# Side-chain swaps in a nanobody against a Mycobacteriales acetyltransferase domain

A proline in a short helix marks this site on the target, an N-acetyltransferase domain-containing protein from Mycobacteriales. Around it lie backbone groups open to hydrogen bonding, a few strand residues and several acidic side chains. The binder is a 115-residue nanobody.

Target sequence: MITILDGTDFRHRDFRELLRLAGDFDDDALDRVIATELPGMSVLGHRTDGTLTGAAAFEPDSGSLEYIAVASAAQGRGTGTALVRAVREQLPGRDVSARTDDDAVDFYRRLGFTVTAAPEDPRWPGRRRYHCVLPGTARL

Starting nanobody: QVQLVESGGALVQPGGSLRLSCAASGFTGDIYQARWYRQAPGKEREWVAGMWYRGGTTSYEDSVKGRFTISRDDARNTVYLQMNSLKPEDTAVYYCNVFVNGVYWGQGTQVTVSS

Folding the sequences together gives this model.
């Protein structure tokens, strides 16, 4: 089940661990993202029997999917696809975009995103980066 | 269906104050999050302030901290931006954005800070 998450959910350990996973954050970076980045974003959660199994954070202005993570026990069950579909539904007629690396780019390809090379991210030096775009007219 | 109407934009002198309003209508349920953005001529729209309705947490872009305050009136489904100590750099169209059963934008209200 897809739910909207807010500031009270961000205090919970299960959300913090998902966000940590999404960005490979240490504790200081995690606290900084919650305090300074998430207020400008909208956040969706996926719950199975009340347990938070995934989360996605997107910028409502740009359509940029900034963070997405799925709990290890829920991987391979379509949770990531459900989160992307839900983000798309919040942005009718808008492109959805993401930046990613070699580890996740095939997930976006399978969902029909157009993938192009992107500049290196200073937070992850030496990694190949990709810009992924799902046009506002594309179906998931 | 969902409508956001911004108002309160005006021409003011540097150091002046304005209060922007954003009246929300045409939806069912509660607002989860409200935000203000601004767009100066020739620039990309940027986030300015945000508020989570549950918990009441507010946050601000660094250049407006201490000068701008986001607030709300739940009875009127209205979001406010109080802008104090205005600078020429604050000149922009200001947009309201809410997250309810989707993400919605207003049409904007012009703020001009000029001597």
């Amino acid at each position: 089940m897809i739910t909207i998450l807010d500031g009270t959910d961000f205090r919970h350990r299960d959300f913090r661990e998902l966000l940590r996973l999404a960005g490979d954050f240490d504790d200081d970076a995690l606290d900084r993202v919650i305090a300074t980045e998430l207020p400008g974003m909208s956040v969706l959660g996926h719950r199975t029997d009340g347990t938070l199994t995934g989360a996605a954070a997107f910028e409502p202005d740009s359509g940029s999917l900034e963070y997405i993570a799925v709990a290890s026990a829920a991987q391979g069950r379509g949770t990531g696809t459900a989160l992307v579909r839900a983000v798309r539904e919040q942005l009718p007629g808008r492109d959805v975009s993401a930046r990613t690396d070699d580890d996740a780019v095939d997930f976006y390809r399978r969902l029909g995103f157009t993938v192009t090379a992107a500049p290196e991210d200073p937070r992850w030096p030496g990694r190949r980066r990709y810009h992924c775009v799902l046009p506002g007219t594309a179906r998931l | 269906q969902v409508q956001l109407v911004e108002s309160g934009g005006a021409l003011v002198q540097p150091g002046g104050s304005l209060r922007l309003s954003c009246a929300a209508s045409g939806f069912t349920g509660d607002i989860y999050q409200a935000r203000w953005y601004r767009q100066a001529p020739g620039k990309e729209r940027e986030w300015v302030a945000g508020m989570w309705y549950r918990g009441g947490t507010t946050s601000y872009e660094d250049s407006v901290k201490g000068r701008f305050t986001i607030s709300r009136d739940d009875a009127r489904n209205t979001v406010y931006l109080q802008m104090n100590s205005l600078k020429p750099e604050d000149t922009a169209v200001y947009y309201c954005n809410v997250f309810v059963n989707g993400v919605y934008w207003g049409q904007g209200t012009q703020v001009t800070v000029s001597s």

Residues are numbered sequentially along each chain, not by an antibody scheme. All structures and outcomes here are computed, and none has been confirmed by experiment. Each design is made from, and compared with, the best one so far, called the reference.

## CDR3 and the target surface around Q90

Provided F99->Q is present, the nanobody's hold on the target is predicted to tighten greatly. In CDR3, F99 lies against target I4, S42, L44 and Q90. Glutamine keeps the I4 contact, gives up L44 and forms hydrogen bonds with S42 and Q90, while binder Q33 loses its own bond to S42. An amide probably suits this partly polar spot because it can pair with groups that a phenyl ring only covers. This design becomes the reference.

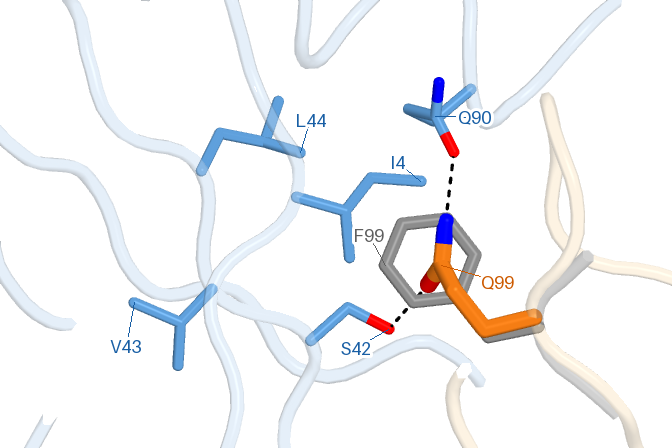
F99->Q beside target I4, S42, L44 and Q90, with the old side chain in gray, the new one in orange and target residues in blue. Only one of the repeated predictions is pictured each time, with dashes for its possible hydrogen bonds; the discussion ignores those that don't recur across predictions.

According to the prediction, the design with N101->D and G102->Y binds better than the reference. Binder position 101 makes a backbone hydrogen bond to target Q90 with either residue. G102 only grazes Q90, whereas tyrosine rests against both E89 and Q90 of that helix. Elsewhere, binder R35 gains contact with target G40, and binder V103 loses a backbone-to-backbone bond with Q90. The added aromatic surface is a plausible source of the gain, though the swaps are not tested separately. Both are carried forward.

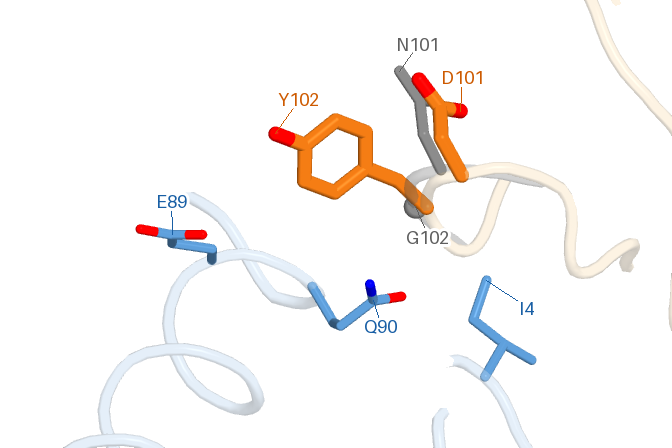
N101->D and G102->Y with target I4, E89 and Q90.

The predicted outcome of N97->S with V103->M is a large loss of binding. In the reference, binder N97 has only marginal contact with target P60, while V103 sits on F58 and P60. The variant cannot be placed on the target with confidence. Methionine may be too long for the space valine fills, or N97 may help shape CDR3. Neither swap is kept.

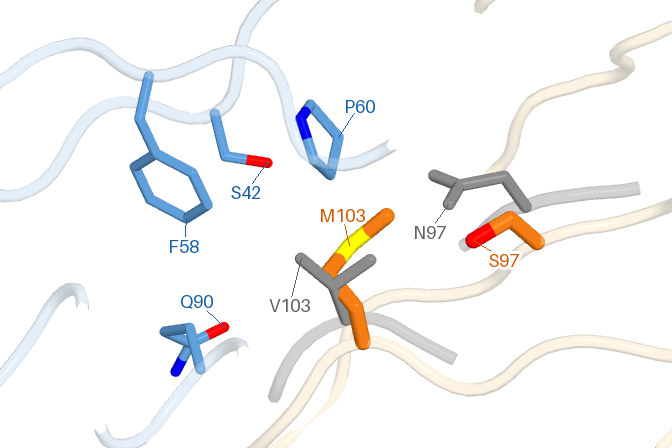
V103->M and N97->S with target S42, F58, P60 and Q90.

The predicted affinity of the D101->Q design, set against the reference, comes out about even. The bond to target Q90 persists, as expected of one made by the backbone, although binder R54 loses a hydrogen bond to target T8 and V103 loses contact with F58. A negative charge at 101 appears dispensable. The reference keeps D101.

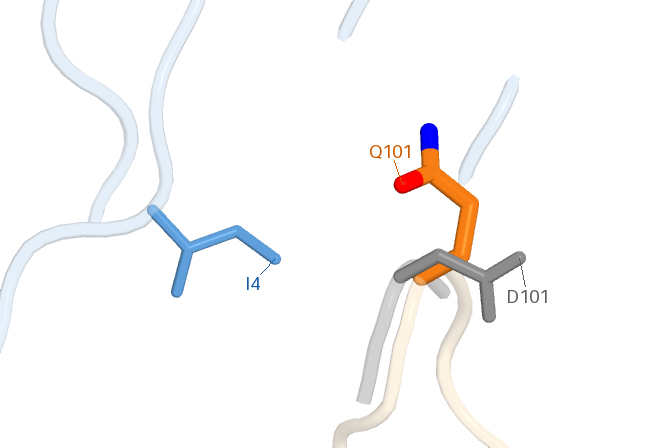
D101->Q with target I4.

## CDR2, CDR1 and the flanks of the interface

Upon W52->L, the complex is predicted to form far less readily. W52, in CDR2, spans target D6, G7, F10, L38 and P39, and with leucine no reliable binding arrangement emerges. Leucine is hydrophobic too, but it is smaller and lacks a flat ring, so it probably covers this patch poorly. W52 stays.

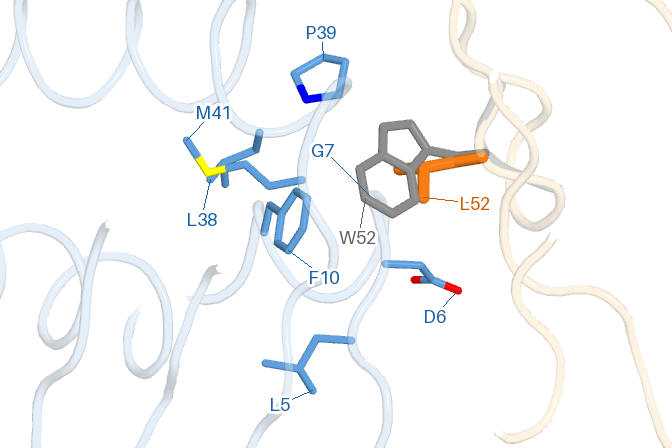
W52->L, with the variant laid onto the earlier design's pose, among target D6, G7, F10, L38 and P39.

With N97->T and Y102->D present, the modelled hold on the target loosens sharply, and the nanobody's position becomes uncertain. Aspartate removes the ring that lay on target E89 and Q90 and would bring a negative charge near E89. However, both designs that alter binder N97 fare badly, so that residue may matter despite its slight contact with P60. The reference is unchanged.

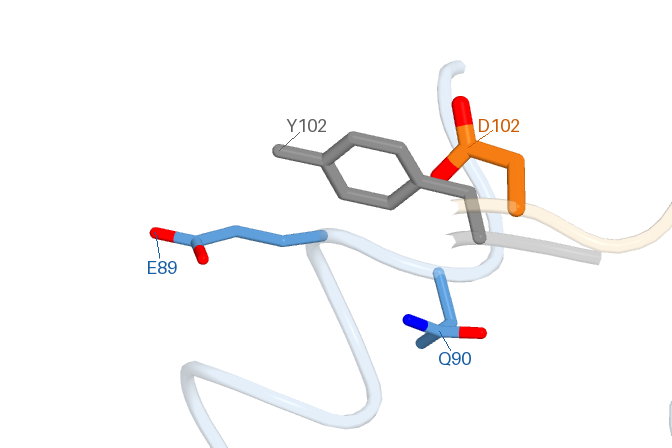
Y102->D with target E89 and Q90.

By the prediction, the design with R54->N and D101->S binds far worse than the reference. R54, in CDR2, forms salt bridges with target D6 and D9 and a hydrogen bond with T8. Asparagine still contacts and hydrogen-bonds to D6 and T8, but it has no charge to pair with the aspartates. S101 retains the backbone bond to Q90. Because 101 has already tolerated a neutral residue, the missing salt bridges are the likelier cause. Both swaps are dropped.

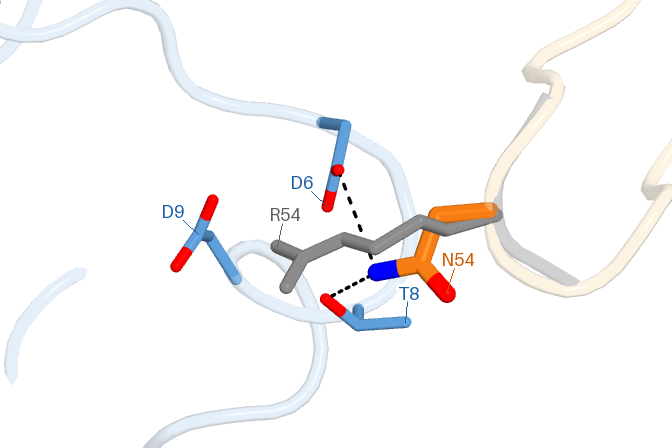
R54->N with target D6, T8 and D9.

The computed outcome of R35->V with V100->Y is a steep loss of binding, with no dependable model of the complex. R35, in CDR1, lies on target G40 and donates hydrogen bonds to S42 and the backbone of M41. Valine has neither the reach nor the donors for this. Binder V100 merely brushes target I4, and a bulky tyrosine there could add to the damage. Neither swap is retained.

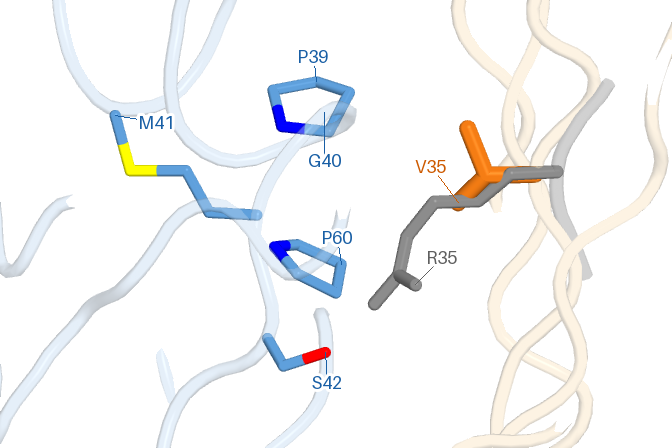
R35->V with target P39, G40, M41, S42 and P60.

For R54->A with S59->E, the expected affinity comes out far behind the reference, and no trustworthy placement is found. Alanine cannot make the salt bridges to target D6 and D9. Glutamate replaces a small CDR2 serine that rests on target P39. Together the swaps make the nanobody more negative against a site with several acids, which may explain the loss. The reference stands.

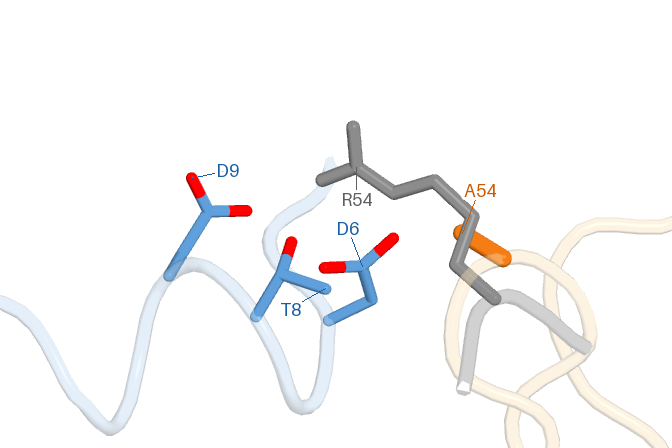
R54->A with target D6, T8 and D9.

Upon S59->R and Y102->I, the complex is predicted to form less readily. R59 keeps the contact with target P39 and adds a hydrogen bond to the backbone of A35. I102 touches target Q90 and P92 but no longer E89. Binder R35 and framework Y37 both lose their contacts with target G40. The new bond apparently does not make up for these losses, and the pair is not carried forward.

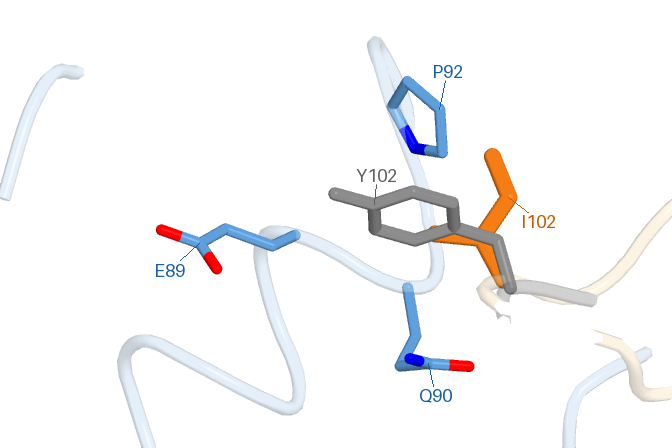
Y102->I with target E89, Q90 and P92.

If R54->F and S59->D are present, the hold on the target is expected to loosen greatly. No confident arrangement of the two proteins remains. Phenylalanine offers bulk but no charge to target D6 and D9, and aspartate would put an acid beside P39. All three designs that replace binder R54 fall far behind, which suggests that its charge matters, although each carries a second swap. R54 and S59 stay.

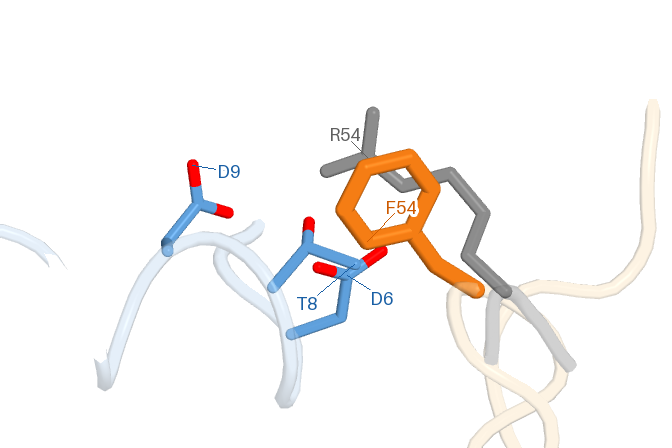
R54->F, with the variant laid onto the earlier design's pose, beside target D6, T8 and D9.

The prediction has the design with D101->Y and Y102->H binding worse than the reference. Y101 keeps the backbone bond to target Q90 and adds a hydrogen bond to E89. H102 bonds to the backbone of E89 but lacks tyrosine's packing against E89 and Q90, and binder V103 loses contact with F58. Close packing seems to be worth more on this helix than extra hydrogen bonds. The swaps are set aside.

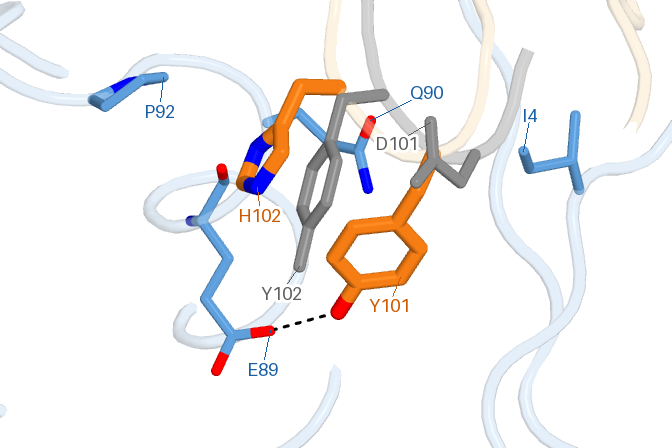
Y102->H and D101->Y with target I4, E89, Q90 and P92.

## The helix around P39 and the strand at I4

The modelled outcome of R35->Y with W52->F is a large loss of binding, and the complex cannot be modelled reliably. Tyrosine is a poor stand-in for the flexible arginine that bonds to target M41 and S42. Phenylalanine puts a smaller ring on the patch around target F10 and P39. This design alone cannot separate the two effects, and the reference is retained.

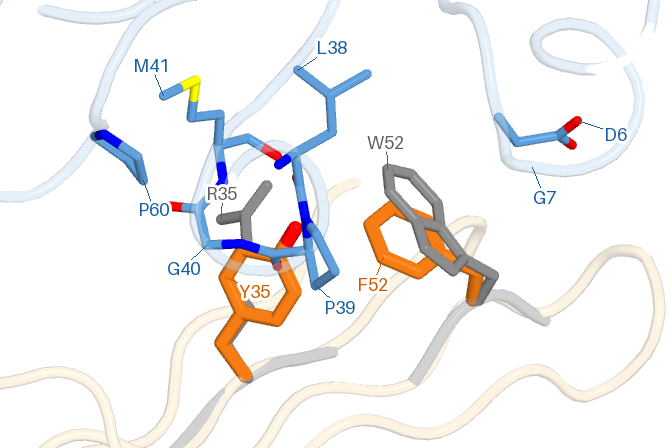
W52->F and R35->Y, with the variant laid onto the earlier design's pose, among target D6, L38, P39, G40 and M41.

With W52->F and V100->I, the predicted affinity comes out ahead of the reference. F52 covers target D6, F10, L38 and P39, giving up only G7, and I100 touches I4 as lightly as valine does. Binder Q33 gains a hydrogen bond to the backbone of target L38, R35 gains contact with P60, and R54 trades its T8 contacts for a backbone-to-backbone bond with G7. Binder Y37 loses its bond to G40.

The smaller ring may let the neighboring residues settle differently, but neither swap can be credited alone. Since F52 is tolerated here, R35->Y is the likelier cause of the preceding loss. This design becomes the reference.

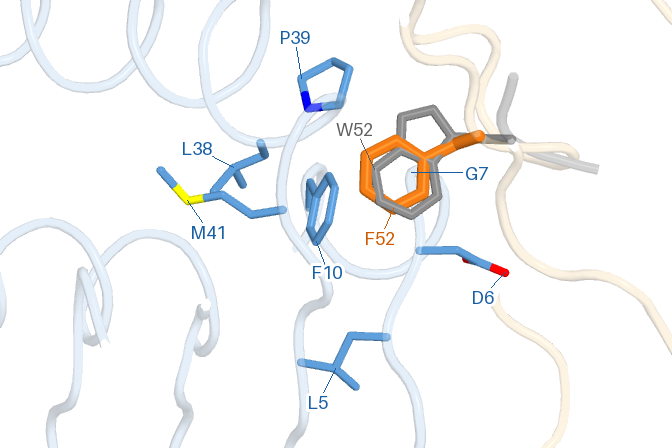
W52->F with target D6, G7, F10, L38 and P39.

Upon T57->I, the computed complex forms far less readily. T57, in CDR2, sits against target A35 and P39. I57 loses both contacts and only grazes I4, which indicates that the nanobody has shifted on the target. The extra bulk or the missing hydroxyl may be responsible, but the contacts do not show which. T57 stays.

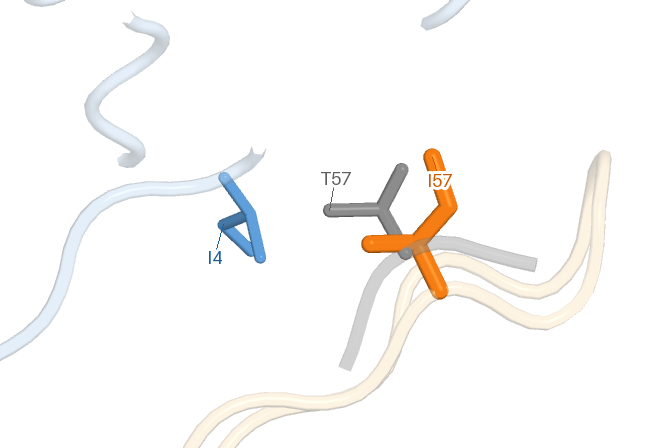
T57->I, with the old binder laid onto the new pose, beside target I4.

Provided Y32->P and I100->R are present, the predicted hold on the target loosens markedly, leaving no credible placement. Y32, in CDR1, lies against target I4, which binder I100 also touches lightly. Proline removes the ring and may distort the loop, while arginine brings a charge next to a hydrophobic residue. Either could account for the loss, and neither is kept.

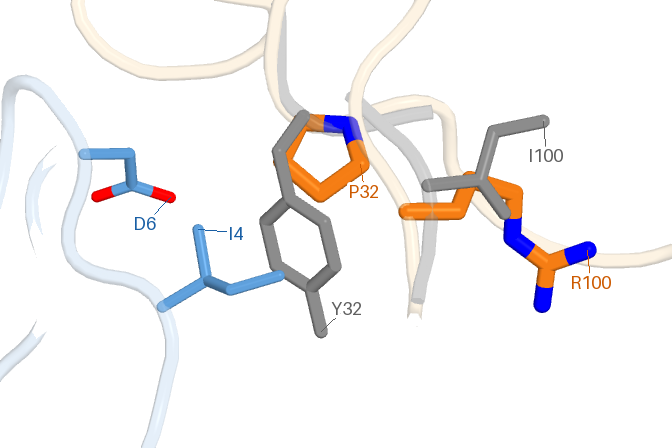
Y32->P and I100->R with target I4 and D6.

## What the predictions favor

The best design carries W52->F, F99->Q, V100->I, N101->D and G102->Y. It is predicted to bind far better than the starting nanobody, and its interface is modelled with confidence.

Final nanobody: QVQLVESGGALVQPGGSLRLSCAASGFTGDIYQARWYRQAPGKEREWVAGMFYRGGTTSYEDSVKGRFTISRDDARNTVYLQMNSLKPEDTAVYYCNVQIDYVYWGQGTQVTVSS

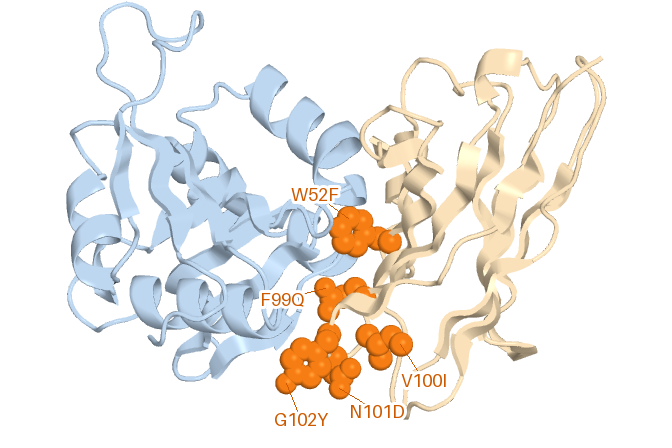
The final complex, with the target in pale blue, the binder in pale orange and side chains that differ from the start as orange spheres.

The predictions favor a binder that surrounds target P39 with close packing and hydrogen bonds. This means an aromatic ring at binder 52, threonine at 57 and serine at 59, with Q33 and R35 bonding to the target backbone between L38 and M41. Target S42 and Q90 are better served by glutamine than phenylalanine at binder 99, the largest gain from a single swap.

Around this center, the favored design sets binder R54 against target D6 and framework R45 against D61. Binder Y32 covers target I4, Y102 covers E89 and Q90, and V103 covers F58 and P60. Position 101 binds through its backbone and accepts glutamine as well as aspartate.

The clearest swaps to avoid are leucine at 52 and isoleucine at 57. Paired swaps also argue, less directly, against replacing R35, R54, N97 or Y102, placing an acid at 59, or combining proline at 32 with arginine at 100.